Biochemist: How does a small protein grip a site that mixes greasy side chains, charged arginines and exposed backbone? The target is a DivIVA domain-containing protein from Micromonospora, and we start from an 86-residue minibinder.

Target: MPVDALPNFTIVLRGYDPAQVDAVVRRAAEARVSTDPAQRSAVLSELSNTRLLVKFRGYDRSQVDDYLRQVTNLLR

Starting binder: MSREEMIRELARLIRAMWDAPSNESPETKRDLKSFVNVAREAVRRYGPEGFVEVAREAARLAGFPDPEKDGRALLEVYESNKEKYQ

The predicted pose of the binder on its target:
């Protein structure tokens, strides 16, 4: 089975910095399986304040935005 | 399509996609499909490294500041999308 809940984003012109996205996605995945309310709240705050750098090539912005929105809803 | 025509069309497409407000607009999706089709032909005729050279020239023509890096990046864009647009 794949590493569940880890997305596979398409590379496009003018996309989000893959390193920033990978880091945020990892923290979100950890929060999803956490029973610590403080950790979940901290990641929710991080997601609401996230500003992803746009690079010449990077992850599709709509795919990333959709994923982060879905995870935010799950953490609430 | 000649090599020079490929360079000019790729330059037009990458500038258009860069300037677009969203990856999801119909215009950007059309331009990405066109990009993939031109890139596929260049890879078929010249190989992946030959495409990188064409893409480098296109990035330079379109005004991007690091054509050596940008040519490689454009191969990655093609590779990531080539199966979607046949």
């Amino acid at each position: 089975m794949p590493v569940d809940a880890l997305p596979n984003f398409t590379i496009v012109l003018r996309g989000y910095d893959p390193a920033q996205v990978d880091a945020v996605v990892r923290r979100a995945a950890e929060a999803r399986v956490s029973t610590d309310p403080a950790q979940r709240s901290a990641v929710l705050s991080e997601l609401s304040n996230t500003r992803l750098l746009v690079k010449f090539r990077g992850y599709d912005r709509s795919q990333v935005d959709d994923y982060l929105r879905q995870v935010t809803n799950l953490l609430r | 399509m000649s090599r020079e025509e490929m360079i000019r069309e790729l330059a037009r497409l990458i500038r258009a996609m860069w300037d677009a407000p969203s990856n999801e607009s119909p215009e950007t999706k059309r331009d990405l499909k066109s990009f993939v089709n031109v890139a596929r032909e260049a890879v078929r005729r010249y190989g992946p490294e030959g495409f990188v050279e064409v893409a480098r020239e296109a990035a330079r023509l379109a005004g991007f500041p690091d054509p050596e890096k940008d040519g490689r990046a454009l191969l990655e864009v093609y590779e990531s999308n080539k199966e979607k647009y046949q």

Structural biologist: It has to cover the greasy parts while satisfying the polar groups beside them. All structures and binding changes here are computed, and none is confirmed by measurement. Each mutant carries replacements in the binder and is compared with the reference, the best design so far.

Biochemist: True or false: p.Asp19Leu, p.Pro21Asp, p.Asp70Glu and p.Leu74Asp together would boost affinity.

Structural biologist: False; predicted affinity falls sharply. Asp19 in helix 1 and loop residue Pro21 only graze target Arg14 and Arg61, respectively. In helix 4, Asp70 rests on target Phe56, and Leu74 on Leu13 and Phe56. The mutant has no reliable pose. A carboxylate in that greasy patch is my suspect, though nothing isolates it.

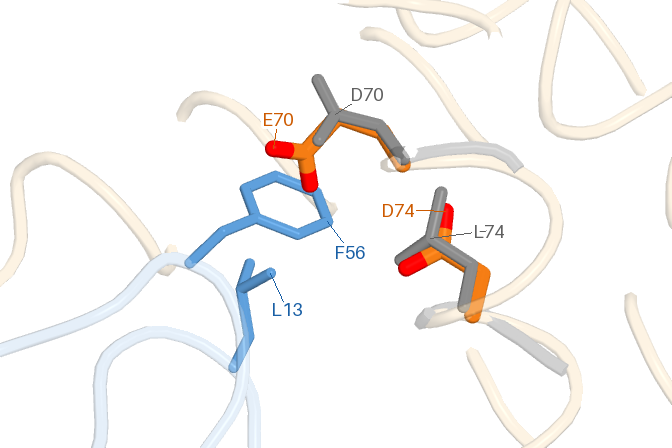
p.Leu74Asp and p.Asp70Glu on the reference pose near target Leu13 and Phe56, with old side chains gray, new ones orange and target residues blue. Only one of the repeated predictions is pictured each time, with dashes for its possible hydrogen bonds; a bond that most other predictions lack is treated as absent in the text.

Biochemist: Say what p.Asp19Glu, p.Leu74Glu, p.Glu76Gln and p.Val77Ile do to the interaction.

Structural biologist: They loosen it in the prediction. Position 74 again turns acidic. Further along helix 4, Glu76 gives up the charge that pairs with target Arg57, and Val77, which sits against target Val12, grows. With the binder's placement uncertain, I cannot divide the blame.

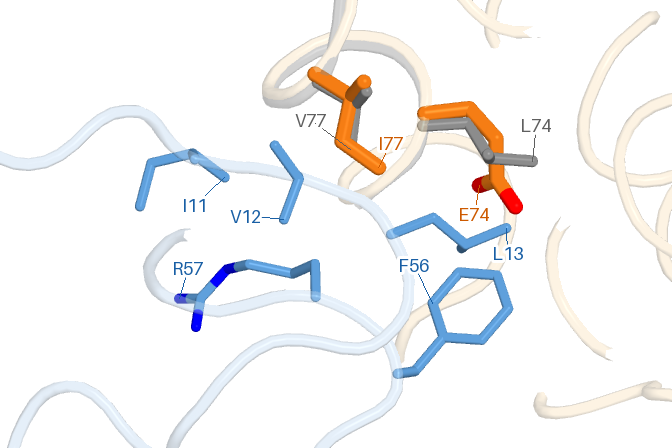
p.Val77Ile and p.Leu74Glu on the reference pose, with target Ile11, Val12, Leu13, Phe56 and Arg57.

Biochemist: If we swap in p.Glu24Arg, p.Ala73Gly, p.Leu74Phe and p.Glu76Asp, does the binder hold on differently?

Structural biologist: Yes, it is predicted to lose hold badly, and no dependable pose emerges. Loop residue Glu24 hydrogen-bonds to target Ser62 near the like-charged Asp60, while Ala73 in helix 4 touches target Phe56 and Arg57. Arginine might suit Asp60, but phenylalanine may crowd the interface and the shorter aspartate may miss Arg57.

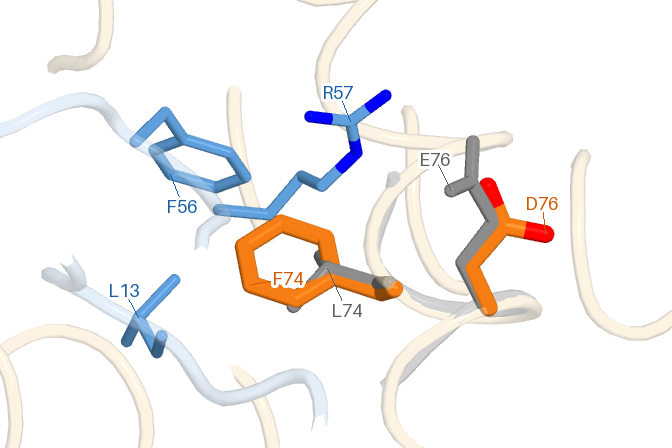
p.Glu76Asp and p.Leu74Phe on the reference pose, with target Leu13, Phe56 and Arg57.

Biochemist: True or false: p.Trp18Lys would raise affinity.

Structural biologist: False; computed affinity drops steeply. Trp18 in helix 1 lies against target Arg14 and Phe56, and its backbone hydrogen-bonds to Arg14. The lysine version finds no clear position. Presumably a flexible cation cannot replace the broad ring, especially beside an arginine.

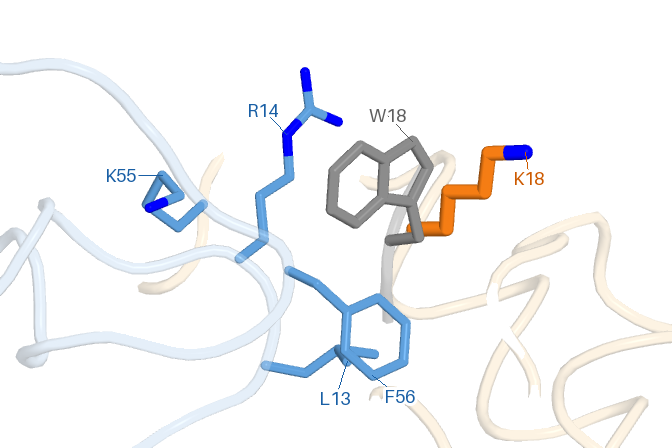
p.Trp18Lys on the reference pose, with target Leu13, Arg14, Lys55 and Phe56.

Biochemist: What do p.Asp19Ile and p.Leu74Met do to the interaction?

Structural biologist: They weaken the modelled binding and leave the pose unsettled. Methionine keeps position 74 greasy, so leucine's branched shape may matter against target Leu13 and Phe56. Isoleucine at the marginal position 19 could also be responsible.

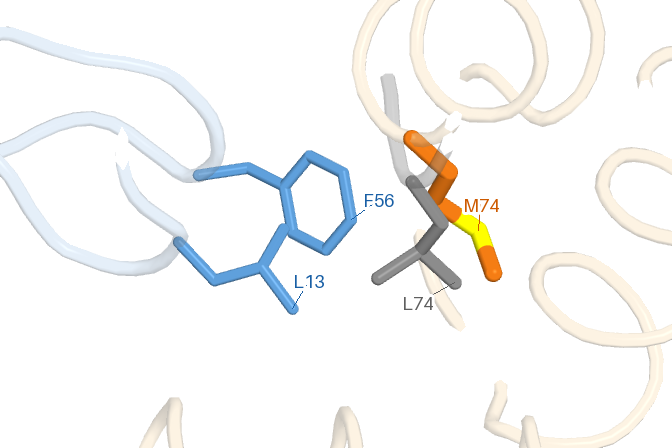
p.Leu74Met beside target Leu13 and Phe56.

Biochemist: Does p.Lys84Arg change the binder's hold?

Structural biologist: Not really; the predicted hold is about the same. Lys84, late in helix 4, has no steady partner, whereas arginine hydrogen-bonds to target Thr10. A bond at the edge may gain little over bonding to water. The reference keeps lysine.

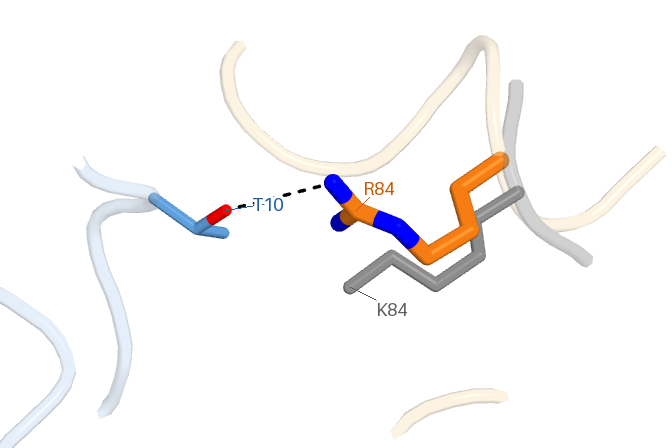
p.Lys84Arg beside target Thr10.

Biochemist: True or false: p.Glu76Tyr would improve affinity.

Structural biologist: False; expected affinity is far lower. Glu76 both lies along target Arg57 and forms a salt bridge with it. Tyrosine could in principle stack on arginine, but no trustworthy pose appears, suggesting that the charge pairing matters.

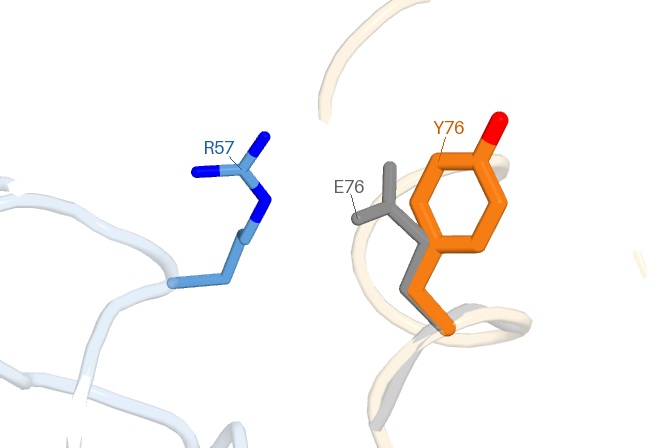
p.Glu76Tyr on the reference pose, with target Arg57.

Biochemist: Say what p.Glu24Leu, p.Ala73Gly, p.Leu74Lys and p.Glu76Asp do together.

Structural biologist: They greatly loosen the predicted interaction. Leucine cannot make Glu24's side-chain bond to target Ser62, lysine brings charge to target Leu13 and Phe56, and positions 73 and 76 both shrink beside target Arg57. Without a firm pose, these remain possible causes.

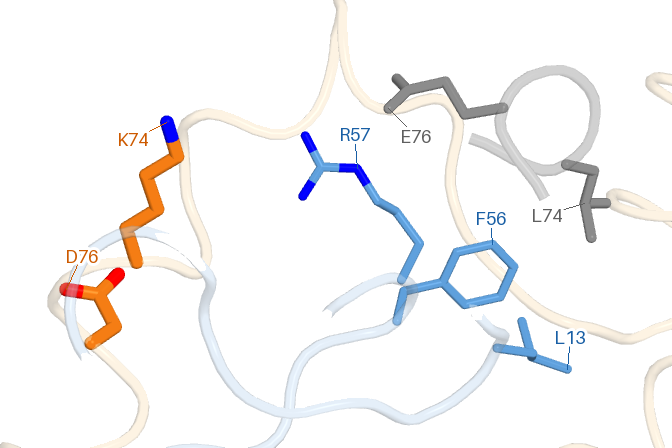
p.Leu74Lys and p.Glu76Asp on the reference pose, with target Leu13, Phe56 and Arg57.

Biochemist: With p.Val77Phe and p.Asn81Leu, is the hold any different?

Structural biologist: Yes, the model has it losing hold, with no definite placement. Both positions in helix 4 face a target strand, Val77 touching Val12 and Asn81 bonding to the backbone of Ile11. Phenylalanine may be too bulky, and leucine's side chain cannot hydrogen-bond.

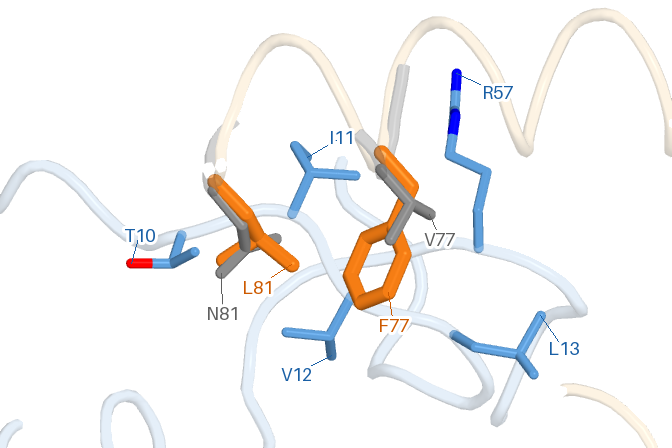
p.Val77Phe and p.Asn81Leu on the reference pose, with target Thr10, Ile11, Val12, Leu13 and Arg57.

Biochemist: True or false: p.Phe64Leu would boost affinity.

Structural biologist: False; predicted affinity goes down. From a binder loop, Phe64 meets target Phe56 ring to ring. The mutant cannot be placed with confidence, perhaps because leucine offers less surface and no aromatic face.

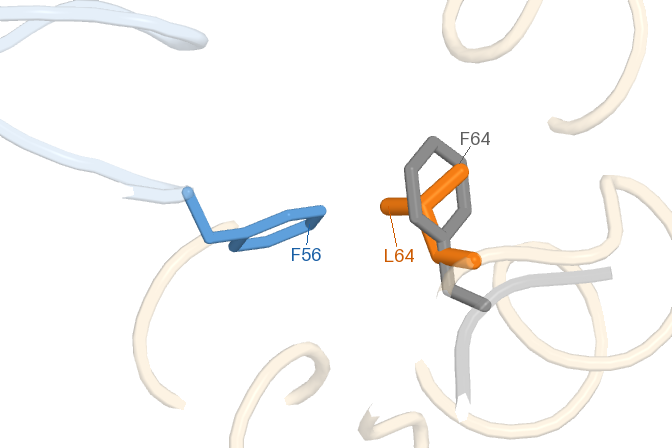
p.Phe64Leu on the reference pose, with target Phe56.

Biochemist: Tell me what p.Glu76Trp does to the interaction.

Structural biologist: It loosens the computed interaction severely, leaving no credible pose. Like tyrosine, tryptophan adds bulk and removes the charge facing target Arg57. Both results suggest that a ring is a poor substitute for this salt bridge.

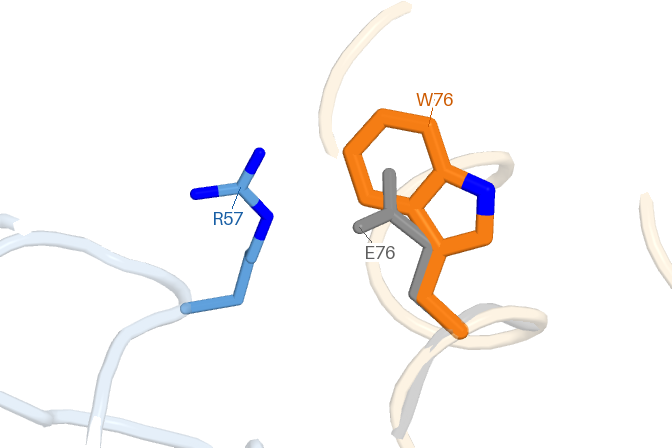
p.Glu76Trp on the reference pose, with target Arg57.

Biochemist: If we swap in p.Ile14Leu, p.Ser22Pro, p.Leu74Tyr and p.Glu76Asp, does the hold change?

Structural biologist: Yes, the predicted hold is much weaker and the pose doubtful. Ile14 in helix 1 contacts target Leu13, and loop residue Ser22 brushes target Arg61. Proline could distort that loop, tyrosine could overfill Leu74's place, or aspartate could fall short of target Arg57.

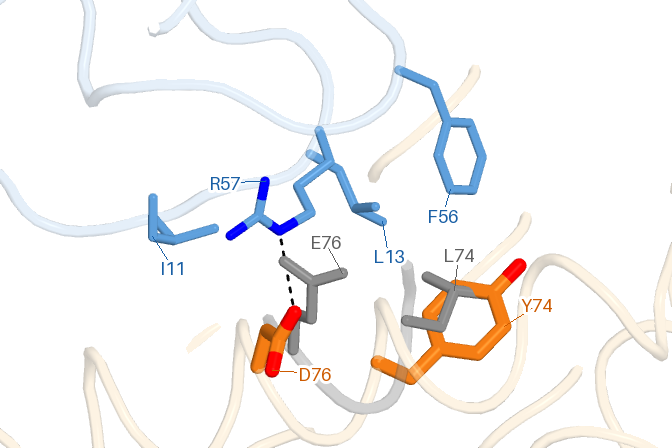
p.Leu74Tyr and p.Glu76Asp, with target Ile11, Leu13, Phe56 and Arg57.

Biochemist: True or false: p.Ala20Ile, p.Phe64Tyr, p.Ser80Thr and p.Asn81Thr would increase affinity.

Structural biologist: False; modelled affinity declines, and the arrangement is unclear. Loop residue Ala20 skims target Arg14 and Arg61, while Ser80 in helix 4 joins Asn81 in bonding to target Ile11's backbone. Threonines keep polar groups there but may present them poorly. Bulk at 20 or the added hydroxyl at 64 could also interfere.

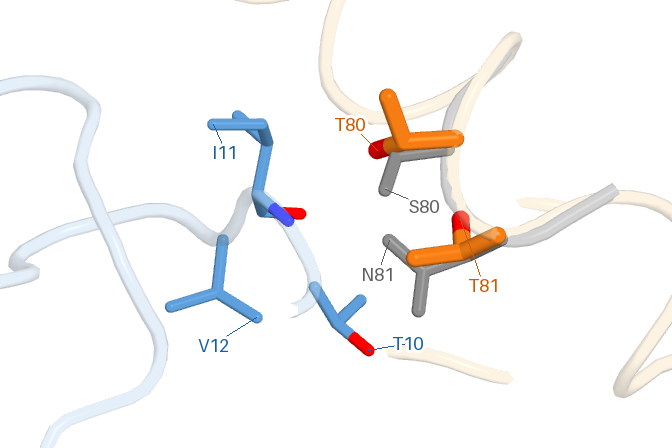
p.Ser80Thr and p.Asn81Thr on the reference pose, with target Thr10, Ile11 and Val12.

Biochemist: Say what p.Ala16Arg and p.Ala73Gly do to the interaction.

Structural biologist: They tighten it in the prediction, making this mutant the reference. Position 16 in helix 1 has no steady target contact either way. Gly73 gives up alanine's packing on target Phe56 and only grazes Arg57, and loop residue Asn23 loses its bond to target Arg61's backbone. The contacts do not explain the gain.

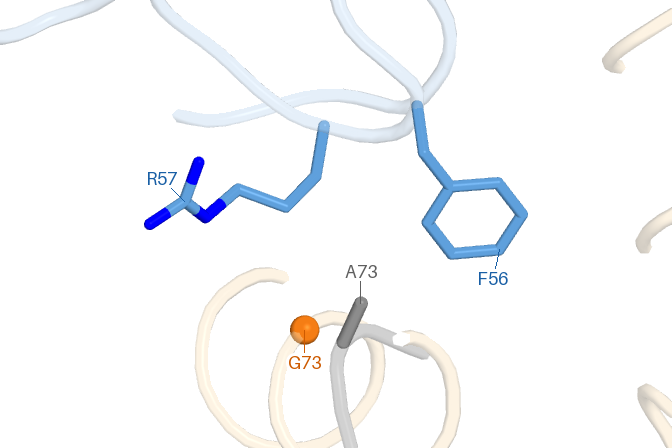
p.Ala73Gly beside target Phe56 and Arg57.

Biochemist: Do p.Ser25Thr, p.Thr28Tyr, p.Asn37Arg and p.Asp70Ser alter the hold?

Structural biologist: Yes, it is expected to hold on better, and all four enter the reference. Loop position 25 and helix 2 position 37 still lack steady partners. Tyr28, also in helix 2, bonds to target Leu13's backbone where threonine made no lasting contact. Ser70 keeps the packing on target Phe56 without aspartate's charge. Binder Met17 and Ala20 gain backbone bonds to target Arg14, and Asn23 gains one to Leu13's backbone. That network plausibly helps, but no single replacement can claim it.

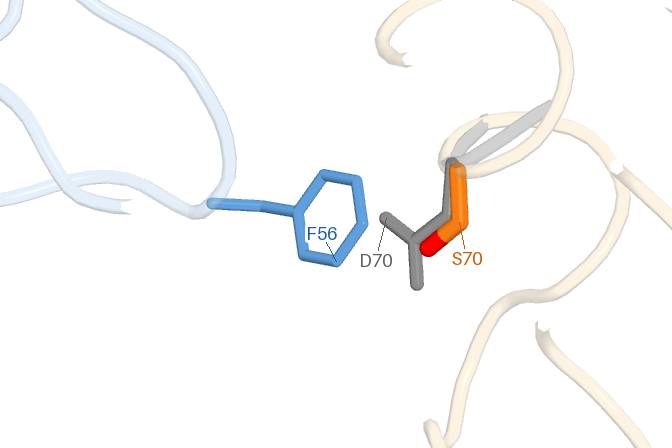
p.Asp70Ser beside target Phe56.

Biochemist: True or false: p.Phe64Tyr with p.Asn81Gln would boost affinity.

Structural biologist: False; predicted affinity plunges. The binder sits differently, with Tyr64 touching target Leu13 as well as Phe56, while the longer Gln81 loses asparagine's bond to target Ile11's backbone. Either replacement could drive the shift.

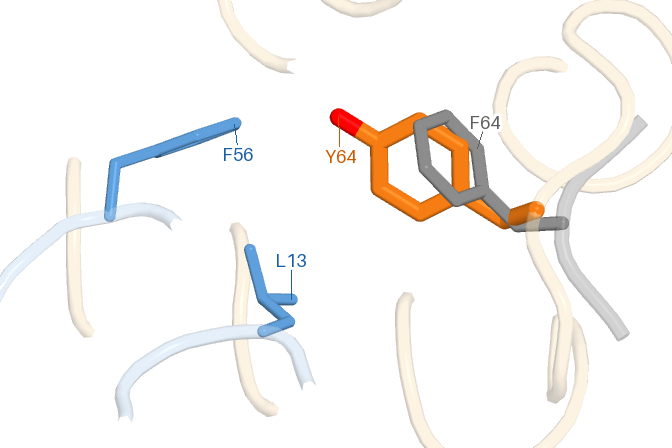
p.Phe64Tyr with target Leu13 and Phe56, the old binder overlaid on the new pose.

Biochemist: What does p.Lys69Glu do to the interaction?

Structural biologist: It tightens the computed interaction and joins the reference. Neither side chain at this helix 4 position steadily touches the target, and Met17's backbone bond to target Arg14 disappears. Direct contacts offer no explanation, though negative charge may suit an arginine-rich site from a distance.

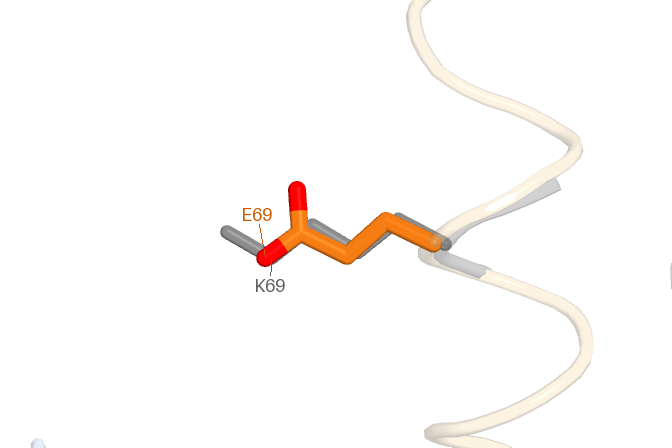
p.Lys69Glu, with no target residue close enough to draw.

Biochemist: If we swap in p.Ile14Tyr, p.Ser22Gln, p.Asn23Tyr and p.Ser70Tyr, is the hold different?

Structural biologist: Yes, it loses much of its predicted hold and has no convincing pose. In the reference, Ile14 and Ser22 just brush target Leu13 and Arg14, respectively, Asn23 bonds to the backbone of both, and Ser70 rests on target Phe56. Larger side chains may crowd the site and break Asn23's network.

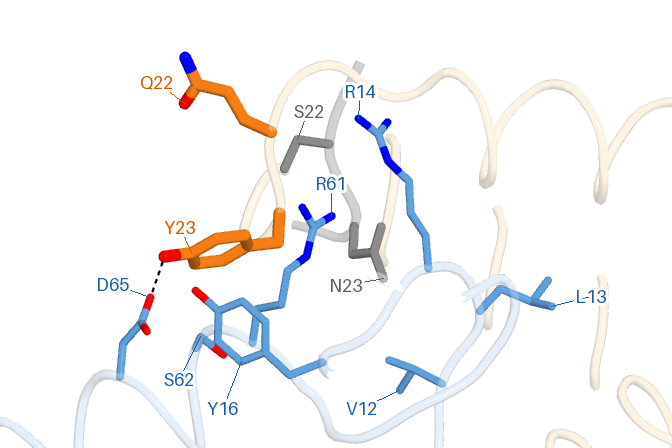
p.Asn23Tyr and p.Ser22Gln, with target Val12, Leu13, Arg14, Tyr16, Arg61, Ser62 and Asp65.

Biochemist: True or false: p.Glu24Asp, p.Leu74Gln, p.Glu76Asn and p.Val77Met would raise affinity.

Structural biologist: False; modelled affinity is far lower, with the placement unresolved. Aspartate may not reach target Ser62, glutamine puts a polar group against Phe56, asparagine cannot form the salt bridge to Arg57, and methionine lengthens the side chain facing Val12. Any of these could contribute.

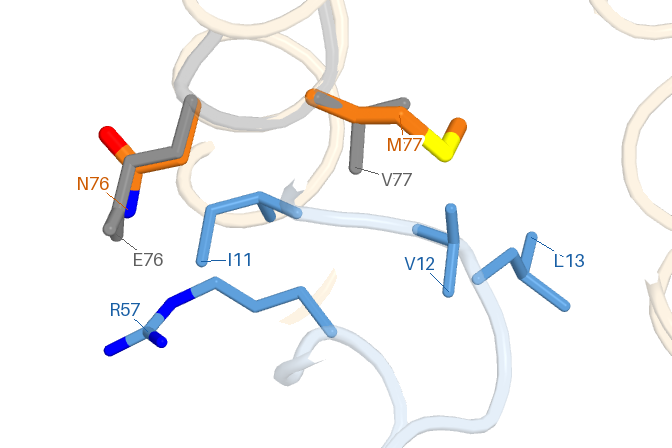
p.Val77Met and p.Glu76Asn, with target Ile11, Val12, Leu13 and Arg57.

Biochemist: Which design comes out best?

Structural biologist: The one carrying p.Ala16Arg, p.Ser25Thr, p.Thr28Tyr, p.Asn37Arg, p.Lys69Glu, p.Asp70Ser and p.Ala73Gly. It is predicted to bind far better than the start, with a confidently modelled interface.

Final binder: MSREEMIRELARLIRRMWDAPSNETPEYKRDLKSFVRVAREAVRRYGPEGFVEVAREAARLAGFPDPEESGRGLLEVYESNKEKYQ

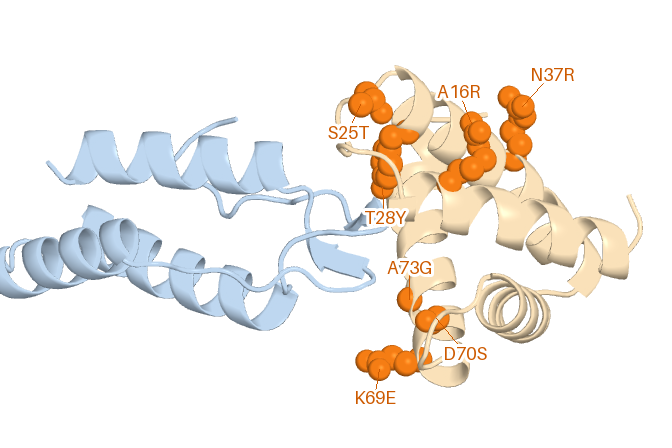
The final complex, with the target pale blue, the binder pale orange and side chains that differ from the start as orange spheres.

Biochemist: So what does this target want from a binder?

Structural biologist: The predictions favor hydrophobic cover for target Val12, Leu13 and Phe56, supplied by binder Met17, Trp18, Phe64, Leu74 and Val77, and an acidic Glu76 facing target Arg57. They favor polar partners for the target's backbone: Ser80 and Asn81 at Ile11, and Asn23 and Tyr28 at Leu13. Asn23 and the backbones of Trp18 and Ala20 also engage target Arg14. Small residues fit at 70 and 73, and glutamate is preferred to lysine at 69.

Single replacements argue against lysine at 18, leucine at 64 and aromatic rings at 76. The case for keeping Leu74, Val77 and Asn81 rests on combined replacements and is less certain, but the predictions favor leaving them alone and avoiding charge or extra bulk at position 74.